# Mutating a nanobody against ketosteroid isomerase

Target, bacterial ketosteroid isomerase: MVIEPLIQQAYDAFNKRDIDAALLLMTPNVDWPNGWEGGYVHGQDEVRAYWTRQWNEIDPLVDPLSIIQQPDGRIKVLVHQTVKDKQGKLLSDGHAYHIYTIENGLIKTMEIEKGDEQ

Starting nanobody, numbered sequentially rather than by an antibody scheme: EVQLVESGGGLVQPGGSLTLSCAASGFTVSKYIMAWYRQAPGKKRELVAGIVRNGSTEYMDSVKGRFTISRDNAKNSVYLQMNSLRAEDTAVYYCARGVFANYWEESDFDSWGQGTLVTVSS

Modelled complex:
């Protein structure tokens, strides 16, 4: 399934800190939430800068638990996210939904929704 | 050592105002997501207001237009201005620190204050 490998590769790249691999899976004008600082970042240069700042301060790991294409074509991903500081202290451990839109086989937007039902 | 100390709670009449303060030590408030939660007797703790690193804010629906969260980086403190108080606002108010606000879940916050009681009663 073209969608499931795309989404899985994006999380694999993020978790490996392989920013170039992650950006190859996104449109040039990607719209990505900045849950760490607030708001959104737009375009691959801003995503690169945002993730670079984030990864200097914290170590998030985001594991997709389910990947489901919705009737409207958007992709809903249940994730488990853990966040540690640079010394390994656990700062956050929880679940969320990541909602993706796809354009031309690439990630165009992502949106975070509450992940309260596990 | 991370510490959060709330103050400013008390007894106030309906329609009154209070300012809650959260003094932080052991970290810089502007580098974290900060929030006020409240817990009324017999109820679950709920988000009241949050402020993220870039200064953007979030409020629960029932307090929008009445409450304002703010941050003073020089004093390393967070405030909650509460206006037009109602009996339903009676609760213990908690200050919390977090790293990520995926949807303002309690699990997003790793440090909590002891709370300050607000009682709205005639």
């Amino acid at each position: 399934m073209v969608i499931e490998p795309l989404i899985q590769q994006a999380y694999d790249a993020f978790n490996k800190r392989d920013i170039d691999a992650a950006l190859l899976l996104m449109t040039p004008n990607v719209d990505w939430p900045n849950g760490w600082e607030g708001g959104y970042v737009h375009g691959q240069d801003e995503v690169r800068a945002y993730w670079t700042r984030q990864w200097n301060e914290i170590d998030p790991l985001v594991d997709p638990l389910s990947i489901i294409q919705q009737p409207d074509g958007r992709i809903k991903v249940l994730v488990h996210q853990t966040v540690k500081d640079k010394q390994g202290k656990l700062l956050s451990d929880g679940h969320a939904y990541h909602i993706y839109t796809i354009e031309n086989g690439l990630i165009k937007t992502m949106e975070i929704e509450k992940g309260d039902e596990q | 050592e991370v510490q959060l100390v709330e103050s400013g709670g008390g007894l106030v009449q309906p329609g009154g105002s209070l300012t809650l303060s959260c003094a932080a030590s052991g970290f810089t408030v502007s580098k974290y997501i900060m929030a006020w939660y409240r817990q009324a007797p017999g109820k679950k703790r709920e988000l009241v207001a949050g402020i993220v690193r870039n200064g953007s804010t979030e409020y629960m629906d029932s307090v929008k237009g009445r409450f304002t969260i703010s941050r003073d980086n020089a004093k390393n403190s967070v405030y909650l201005q509460m206006n037009s108080l109602r009996a339903e606002d009676t609760a213990v108010y908690y200050c919390a620190r977090g790293v990520f606000a995926n949807y303002w879940e309690e699990s997003d916050f790793d440090s909590w204050g002891q709370g300050t009681l607000v009682t709205v009663s005639s």

All structures and binding outcomes here are computed predictions, not measurements.

## Trial 1

Q: Binder Phe100, in CDR3, rests against target Gly35, Trp36, Gln54, Ile58 and Val83. Does p.Phe100Lys improve predicted binding over the parent sequence, meaning the best design so far?

A: No, predicted binding is worse, and the mutation is dropped. The variant has no reliable placement on the target. Lysine probably fits poorly because it brings a charge into largely nonpolar surroundings.

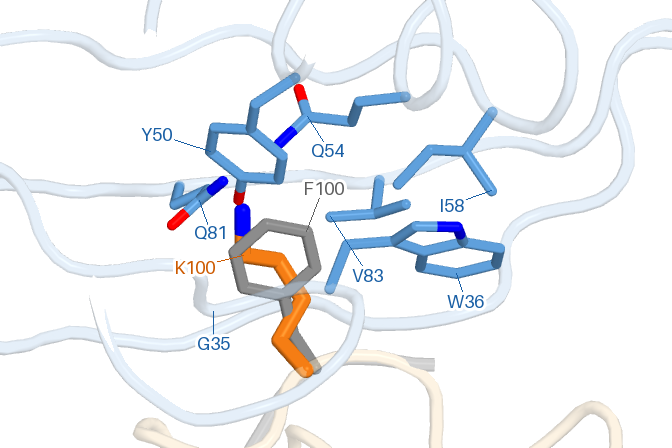
Binder p.Phe100Lys, with the old side chain gray, the new one orange, and target residues, including Trp36, Ile58 and Val83, blue. Dashes in these pictures mark polar contacts in a single prediction; the text goes by what most predictions agree on, which may be fewer bonds.

## Trial 2

Q: Binder Asp108, in CDR3, only grazes target Ser92. Is p.Asp108Phe predicted to outperform the parent sequence?

A: No, modelled performance is on par, so aspartate stays. The ring lies against target Gly94, His95 and Ala96. Binder Ala101 gains a backbone hydrogen bond with target Gly35, while binder Tyr103 leaves target Lys114 and bonds to target Gln81. These new contacts bring no evident net benefit.

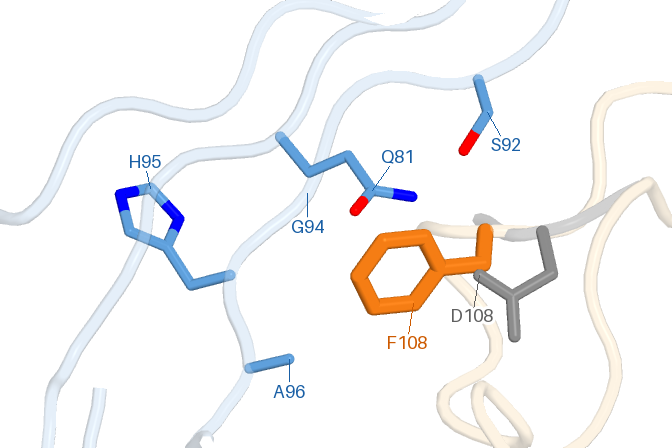
Binder p.Asp108Phe with target Ser92, Gly94, His95 and Ala96.

## Trial 3

Q: Binder Tyr103, in CDR3, leans on target Lys114. Can p.Tyr103Lys be expected to benefit binding?

A: No, it is predicted to be detrimental, and tyrosine is kept. No dependable binding arrangement emerges. Losing the aromatic ring and placing a positive charge near target Lys114 are both plausible causes.

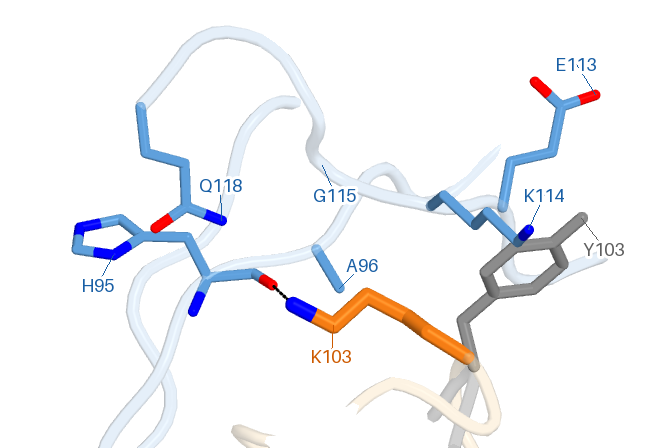
Binder p.Tyr103Lys with target His95, Ala96 and Lys114.

## Trial 4

Q: Binder Val52, in CDR2, sits against target Gly38. Does p.Val52Asn improve predicted binding?

A: Yes, predicted binding goes up, and the mutation joins the parent sequence. Asparagine keeps the same contact, but the binder shifts: its Phe100 reaches target Ser92, and its Asp108 forms a salt bridge with target Lys114. The benefit may come from this repositioning.

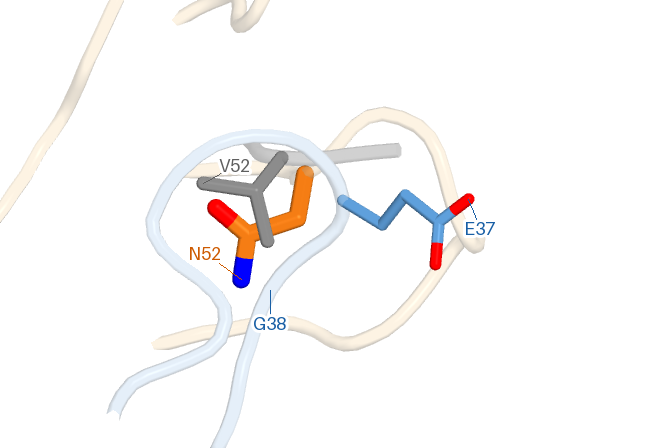
Binder p.Val52Asn with target Glu37 and Gly38.

## Trial 5

Q: Binder Ser107, in CDR3, hydrogen-bonds to target Glu117. Is the p.Ser107Gly variant expected to outperform the parent sequence?

A: No, the two are on par in the prediction, and serine remains. Glycine hardly reaches target Glu117, and binder Val99 and Glu105 lose touch with target Leu91 and Lys114, respectively. These contacts appear dispensable in this pose.

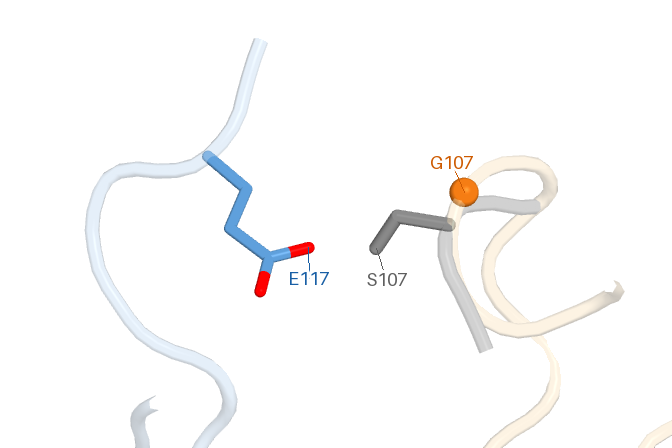
Binder p.Ser107Gly with target Glu117.

## Trial 6

Q: Binder Glu105, in CDR3, lies against target Lys114. Can p.Glu105Asp be regarded as beneficial for modelled binding?

A: No, it is predicted to be inconsequential and is not adopted. The shorter acid forms a salt bridge with target Lys114, while binder Asp108 loses its own bridge to that lysine. One ion pair seems simply to replace another.

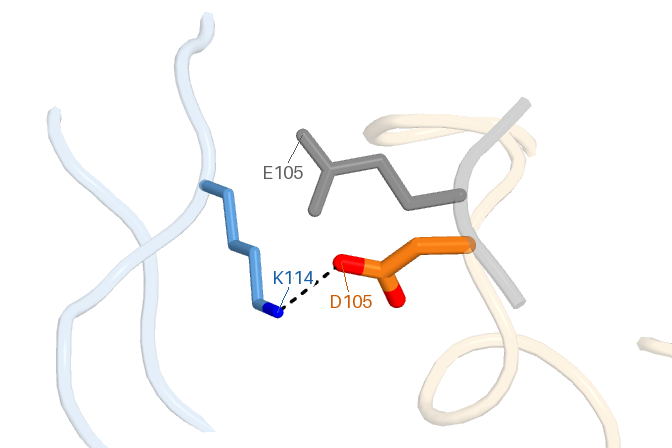
Binder p.Glu105Asp with target Lys114.

## Trial 7

Q: Binder Ile33, in CDR1, has no persistent target contact, and binder Ser107 bonds to target Glu117. Does p.Ile33Thr + p.Ser107Gly strengthen predicted binding?

A: Yes, predicted binding rises, and both mutations are carried forward. Binder Thr33 also lacks a steady contact, but the pose shifts and binder Gly107 pairs backbone to backbone with target Asp93. Binder Glu58 meets target Lys114, binder Asn102 bonds to the backbone of target Ile112, and CDR2 contacts rearrange. Since p.Ser107Gly alone is neutral, threonine probably contributes indirectly, by itself or together with glycine.

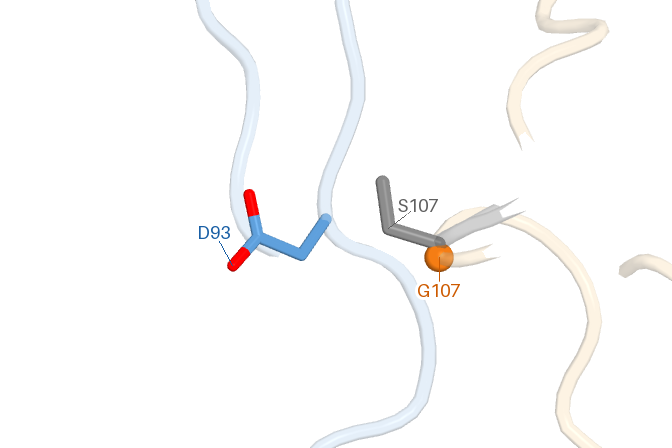
Binder p.Ser107Gly with target Asp93, the old binder laid onto the new pose.

## Trial 8

Q: Binder Glu105 now contacts target Gly94 and His95, hydrogen-bonding to the histidine. Is p.Glu105Ser predicted to outperform the parent sequence?

A: No, it is predicted to underperform by a wide margin and is discarded. Serine holds no lasting contact, and the binder sits differently. It is probably too short to reach the target strand as glutamate does, and the lost charge may also matter.

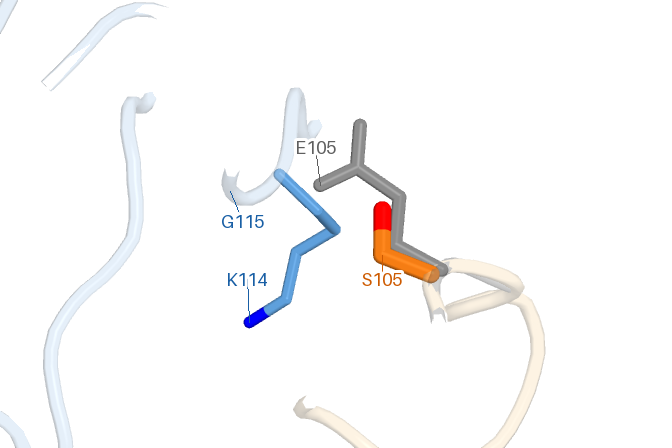
Binder p.Glu105Ser with target Lys114 and Gly115, the old binder laid onto the new pose.

## Trial 9

Q: Binder Tyr103 now hydrogen-bonds to target Gln81 and His98 and nestles among target Gln81, His95, Ala96 and Ile112. Can p.Tyr103Thr be expected to help binding?

A: No, it is highly detrimental in the prediction, so tyrosine stays. The variant cannot be placed with confidence. Threonine keeps a hydroxyl but presumably lacks the reach and broad surface of the ring.

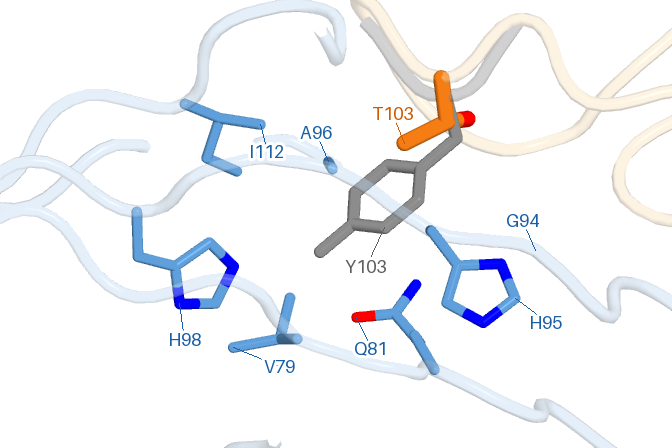
Binder p.Tyr103Thr laid onto the earlier pose, with target Gln81, His95, His98 and Ile112.

## Trial 10

Q: Binder Asp108 now hydrogen-bonds to target Ser92 and the backbone of target Gly94. Does p.Asp108Lys improve predicted binding?

A: No, predicted binding is far worse, and the parent sequence stands. No convincing pose is found. Lysine's side chain cannot accept hydrogen bonds, and its length and positive charge together may be hard to accommodate beside this strand.

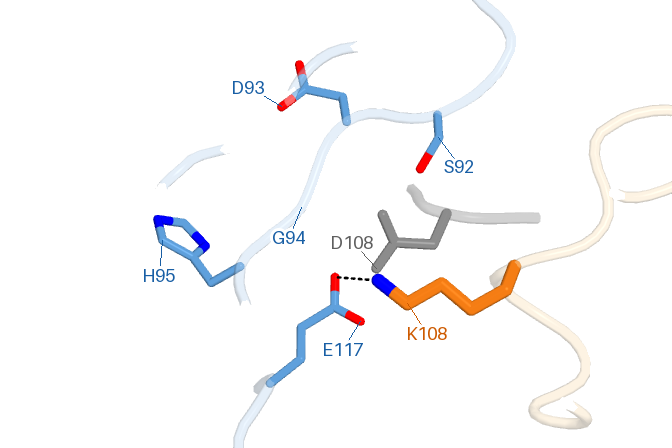
Binder p.Asp108Lys with target Ser92, Asp93 and Gly94.

## Trial 11

Q: Binder Phe100 touches target Gly35, Trp36, Ile58 and Val83, while binder Glu105 engages target Gly94 and His95. Is p.Phe100Trp + p.Glu105Asp expected to outperform the parent sequence?

A: No, it underperforms in the prediction, and neither mutation is kept. In a shifted pose, tryptophan loses target Ile58, meets target Gln81 and bonds to target Ser92. Aspartate trades the glutamate's contacts for a salt bridge with target Lys114. The larger ring, the shorter acid or both could be responsible.

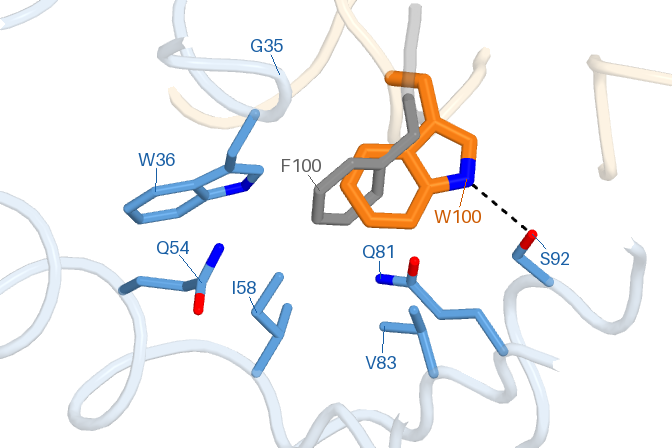
Binder p.Phe100Trp with target Trp36, Gln81, Val83 and Ser92.

## Trial 12

Q: Binder Phe100 still lies among target Gly35, Trp36, Ile58 and Val83. Can p.Phe100Lys be expected to benefit the current parent sequence?

A: No, it is predicted to be very detrimental and is rejected. As in trial 1, the binder's placement is uncertain. The likely cost is stripping water from a charged group with no acidic partner among these residues.

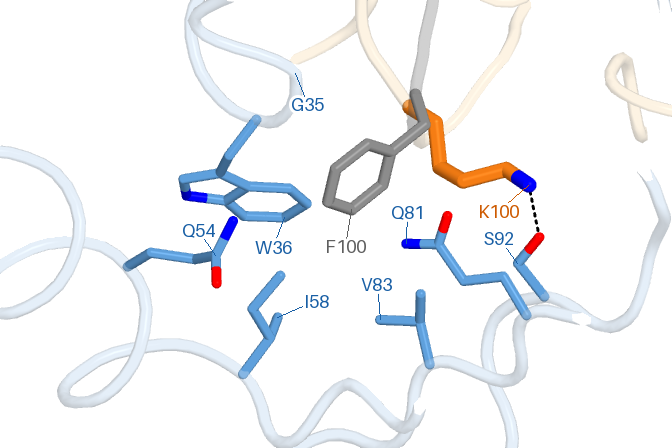
Binder p.Phe100Lys with target Gly35, Trp36, Ile58 and Val83.

## Trial 13

Q: Binder Arg53, in CDR2, rests on target Glu37 and hydrogen-bonds to the backbones of target Trp36 and Glu37. Does p.Arg53Tyr raise predicted affinity?

A: No, predicted binding is weaker, so arginine stays. Tyrosine touches both residues and hydrogen-bonds to the glutamate, but the binder adopts a different pose. A flexible, positive side chain probably suits this acidic loop better than a rigid ring.

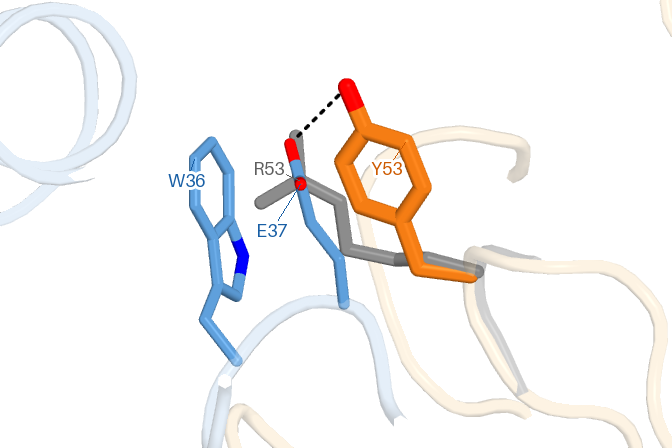
Binder p.Arg53Tyr with target Trp36 and Glu37, the old binder laid onto the new pose.

## Trial 14

Q: The ring of binder Phe100 contacts target Gly35, Trp36, Ile58 and Val83. Is p.Phe100Leu predicted to outperform the parent sequence?

A: Yes, it comes out ahead in the prediction and becomes the parent sequence. Leucine retains only target Val83 as a partner. The binder shifts, bringing its Asn54 against target Gly38, while its Arg53 and Asn102 lose bonds to the target backbone. The contacts alone do not explain the gain; perhaps a smaller nonpolar side chain lets the loop settle more comfortably.

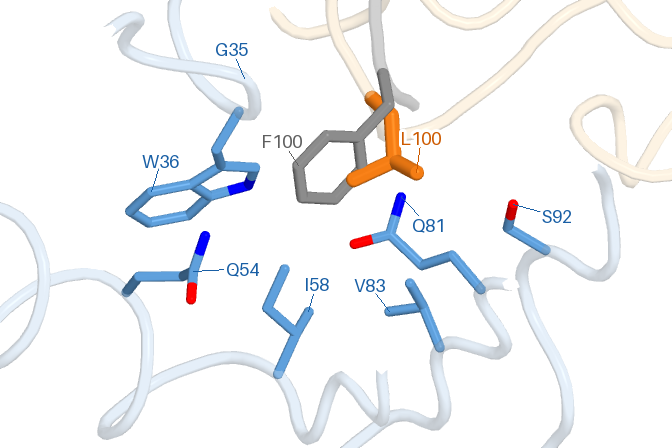
Binder p.Phe100Leu with target Trp36, Ile58 and Val83.

## Trial 15

Q: Binder Arg53 now simply lies against target Glu37. Can p.Arg53Phe be regarded as beneficial for modelled binding?

A: No, the predicted harm is large, and arginine is retained. No trustworthy pose results. Phenylalanine removes the charge, as tyrosine does, and also lacks a hydrogen-bonding group, which may leave it poorly matched to the glutamate.

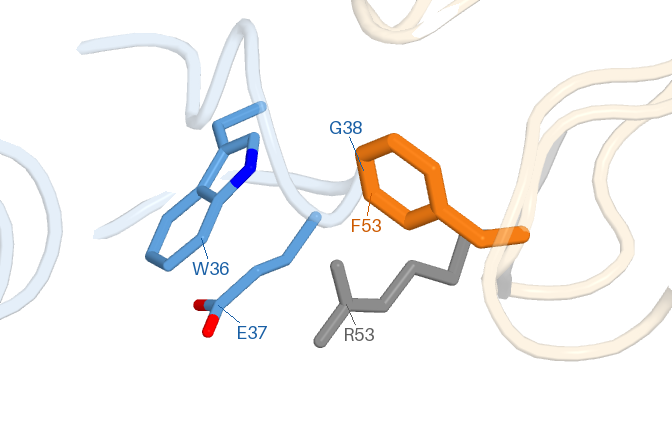
Binder p.Arg53Phe laid onto the earlier pose, with target Trp36, Glu37 and Gly38.

## Trial 16

Q: Binder Ala101, in CDR3, fits against target Gly35 and Trp36 and shares a backbone hydrogen bond with that glycine. Does p.Ala101Asn improve predicted binding?

A: No, predicted binding falls sharply, and alanine stays. Asparagine preserves the backbone bond but loses the close packing. A larger polar group seems ill suited to a spot so near the target loop.

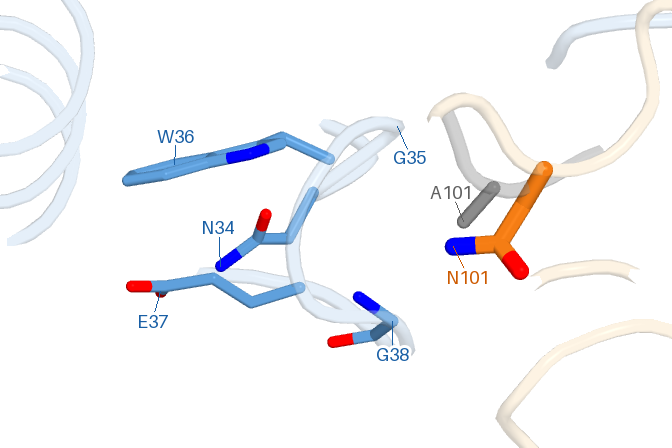
Binder p.Ala101Asn with target Gly35, Trp36 and Glu37.

## Trial 17

Q: Binder Ala101 keeps its backbone bond to target Gly35 and its fit against target Gly35 and Trp36. Is p.Ala101Val expected to outperform the parent sequence?

A: No, it is predicted to fall far short and is set aside. The model yields no well-defined complex. With both polar asparagine and nonpolar valine doing poorly, size is the likeliest constraint.

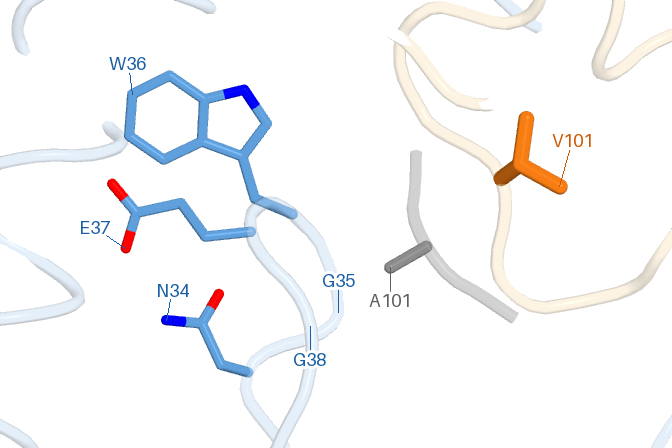
Binder p.Ala101Val laid onto the earlier pose, with target Gly35, Trp36 and Glu37.

## Trial 18

Q: Binder Asp108 hydrogen-bonds to target Ser92. Can p.Asp108Gly be expected to benefit binding?

A: Yes, it is predicted to be beneficial and enters the parent sequence. Glycine only brushes target Leu91 and Ser92. Binder Arg53 gains a salt bridge with target Glu57, and binder Val99 reaches target Ile58. However, binder Tyr103 loses target Ala96, His98 and Ile112, and binder Arg97 approaches the similarly charged target Lys89. Glycine's backbone freedom may allow a better overall fit.

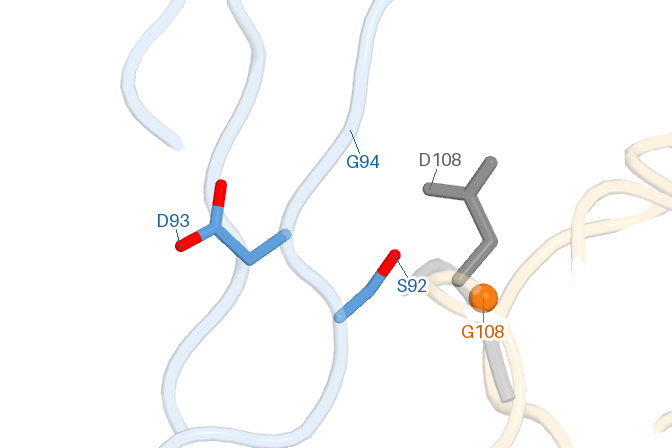
Binder p.Asp108Gly with target Ser92, Asp93 and Gly94.

## Trial 19

Q: Binder Phe109, in CDR3, makes only glancing contact with target Leu91. Does p.Phe109Val improve predicted binding?

A: No, predicted binding is much worse, and phenylalanine is kept. Valine has no stable target contact, binder Val99 loses target Val83, and binder Gly107 loses its bond to target Ser92, although CDR2 gains contacts. The ring may support the shape of CDR3 from within.

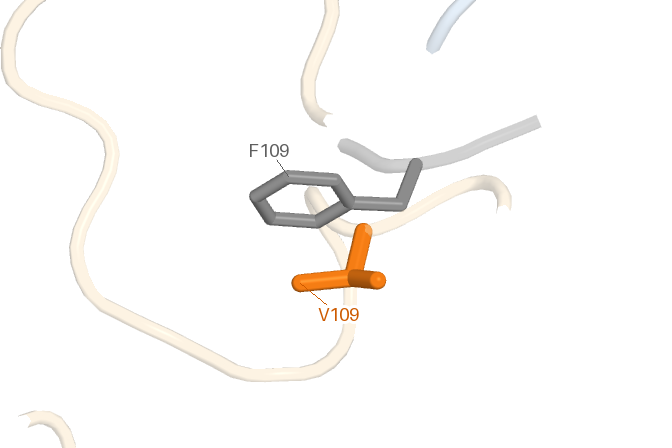
Binder p.Phe109Val, with no target residue close enough to be drawn.

## The final design

The best design overall comes from trial 18 and carries p.Ile33Thr + p.Val52Asn + p.Phe100Leu + p.Ser107Gly + p.Asp108Gly. It is predicted to bind far better than the starting nanobody, with a confidently modelled interface.

Final sequence: EVQLVESGGGLVQPGGSLTLSCAASGFTVSKYTMAWYRQAPGKKRELVAGINRNGSTEYMDSVKGRFTISRDNAKNSVYLQMNSLRAEDTAVYYCARGVLANYWEEGGFDSWGQGTLVTVSS

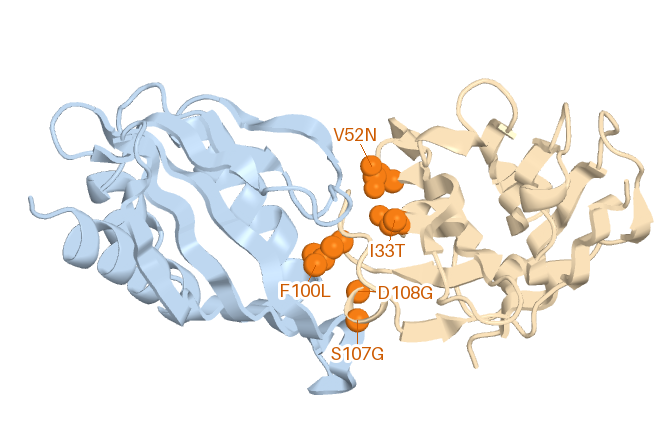
The whole final complex, with the target pale blue, the binder pale orange and side chains that differ from the start as orange spheres.

## What this target wants from a binder

The predictions favor a CDR3 that combines nonpolar contact with backbone hydrogen bonds. Binder Val99 and Leu100 cover the patch formed by target Ile58, Val83 and Leu91. At binder position 100, leucine is preferred to phenylalanine, and lysine should be avoided. Binder position 101 favors a small alanine against target Gly35, and position 103 favors tyrosine, which ends up beside target Gly94 and His95, over lysine or threonine.

Farther along CDR3, the predictions favor keeping binder Glu105 and Phe109, even though neither is a main contact in the final complex. Binder Gly107, adopted together with Thr33, bonds through its backbone to target Ser92 and Asp93. Binder position 108 does best with glycine and poorly with lysine.

In CDR2, the favored residues are asparagine at position 52 and arginine, rather than an aromatic ring, at position 53, near target Glu37 and Glu57. Binder Asn54, which no trial changes, bonds to the backbone of target Glu37 and Gly38. Throughout, predicted gains seem to depend more on how the loops settle than on added contacts at the mutated side chain.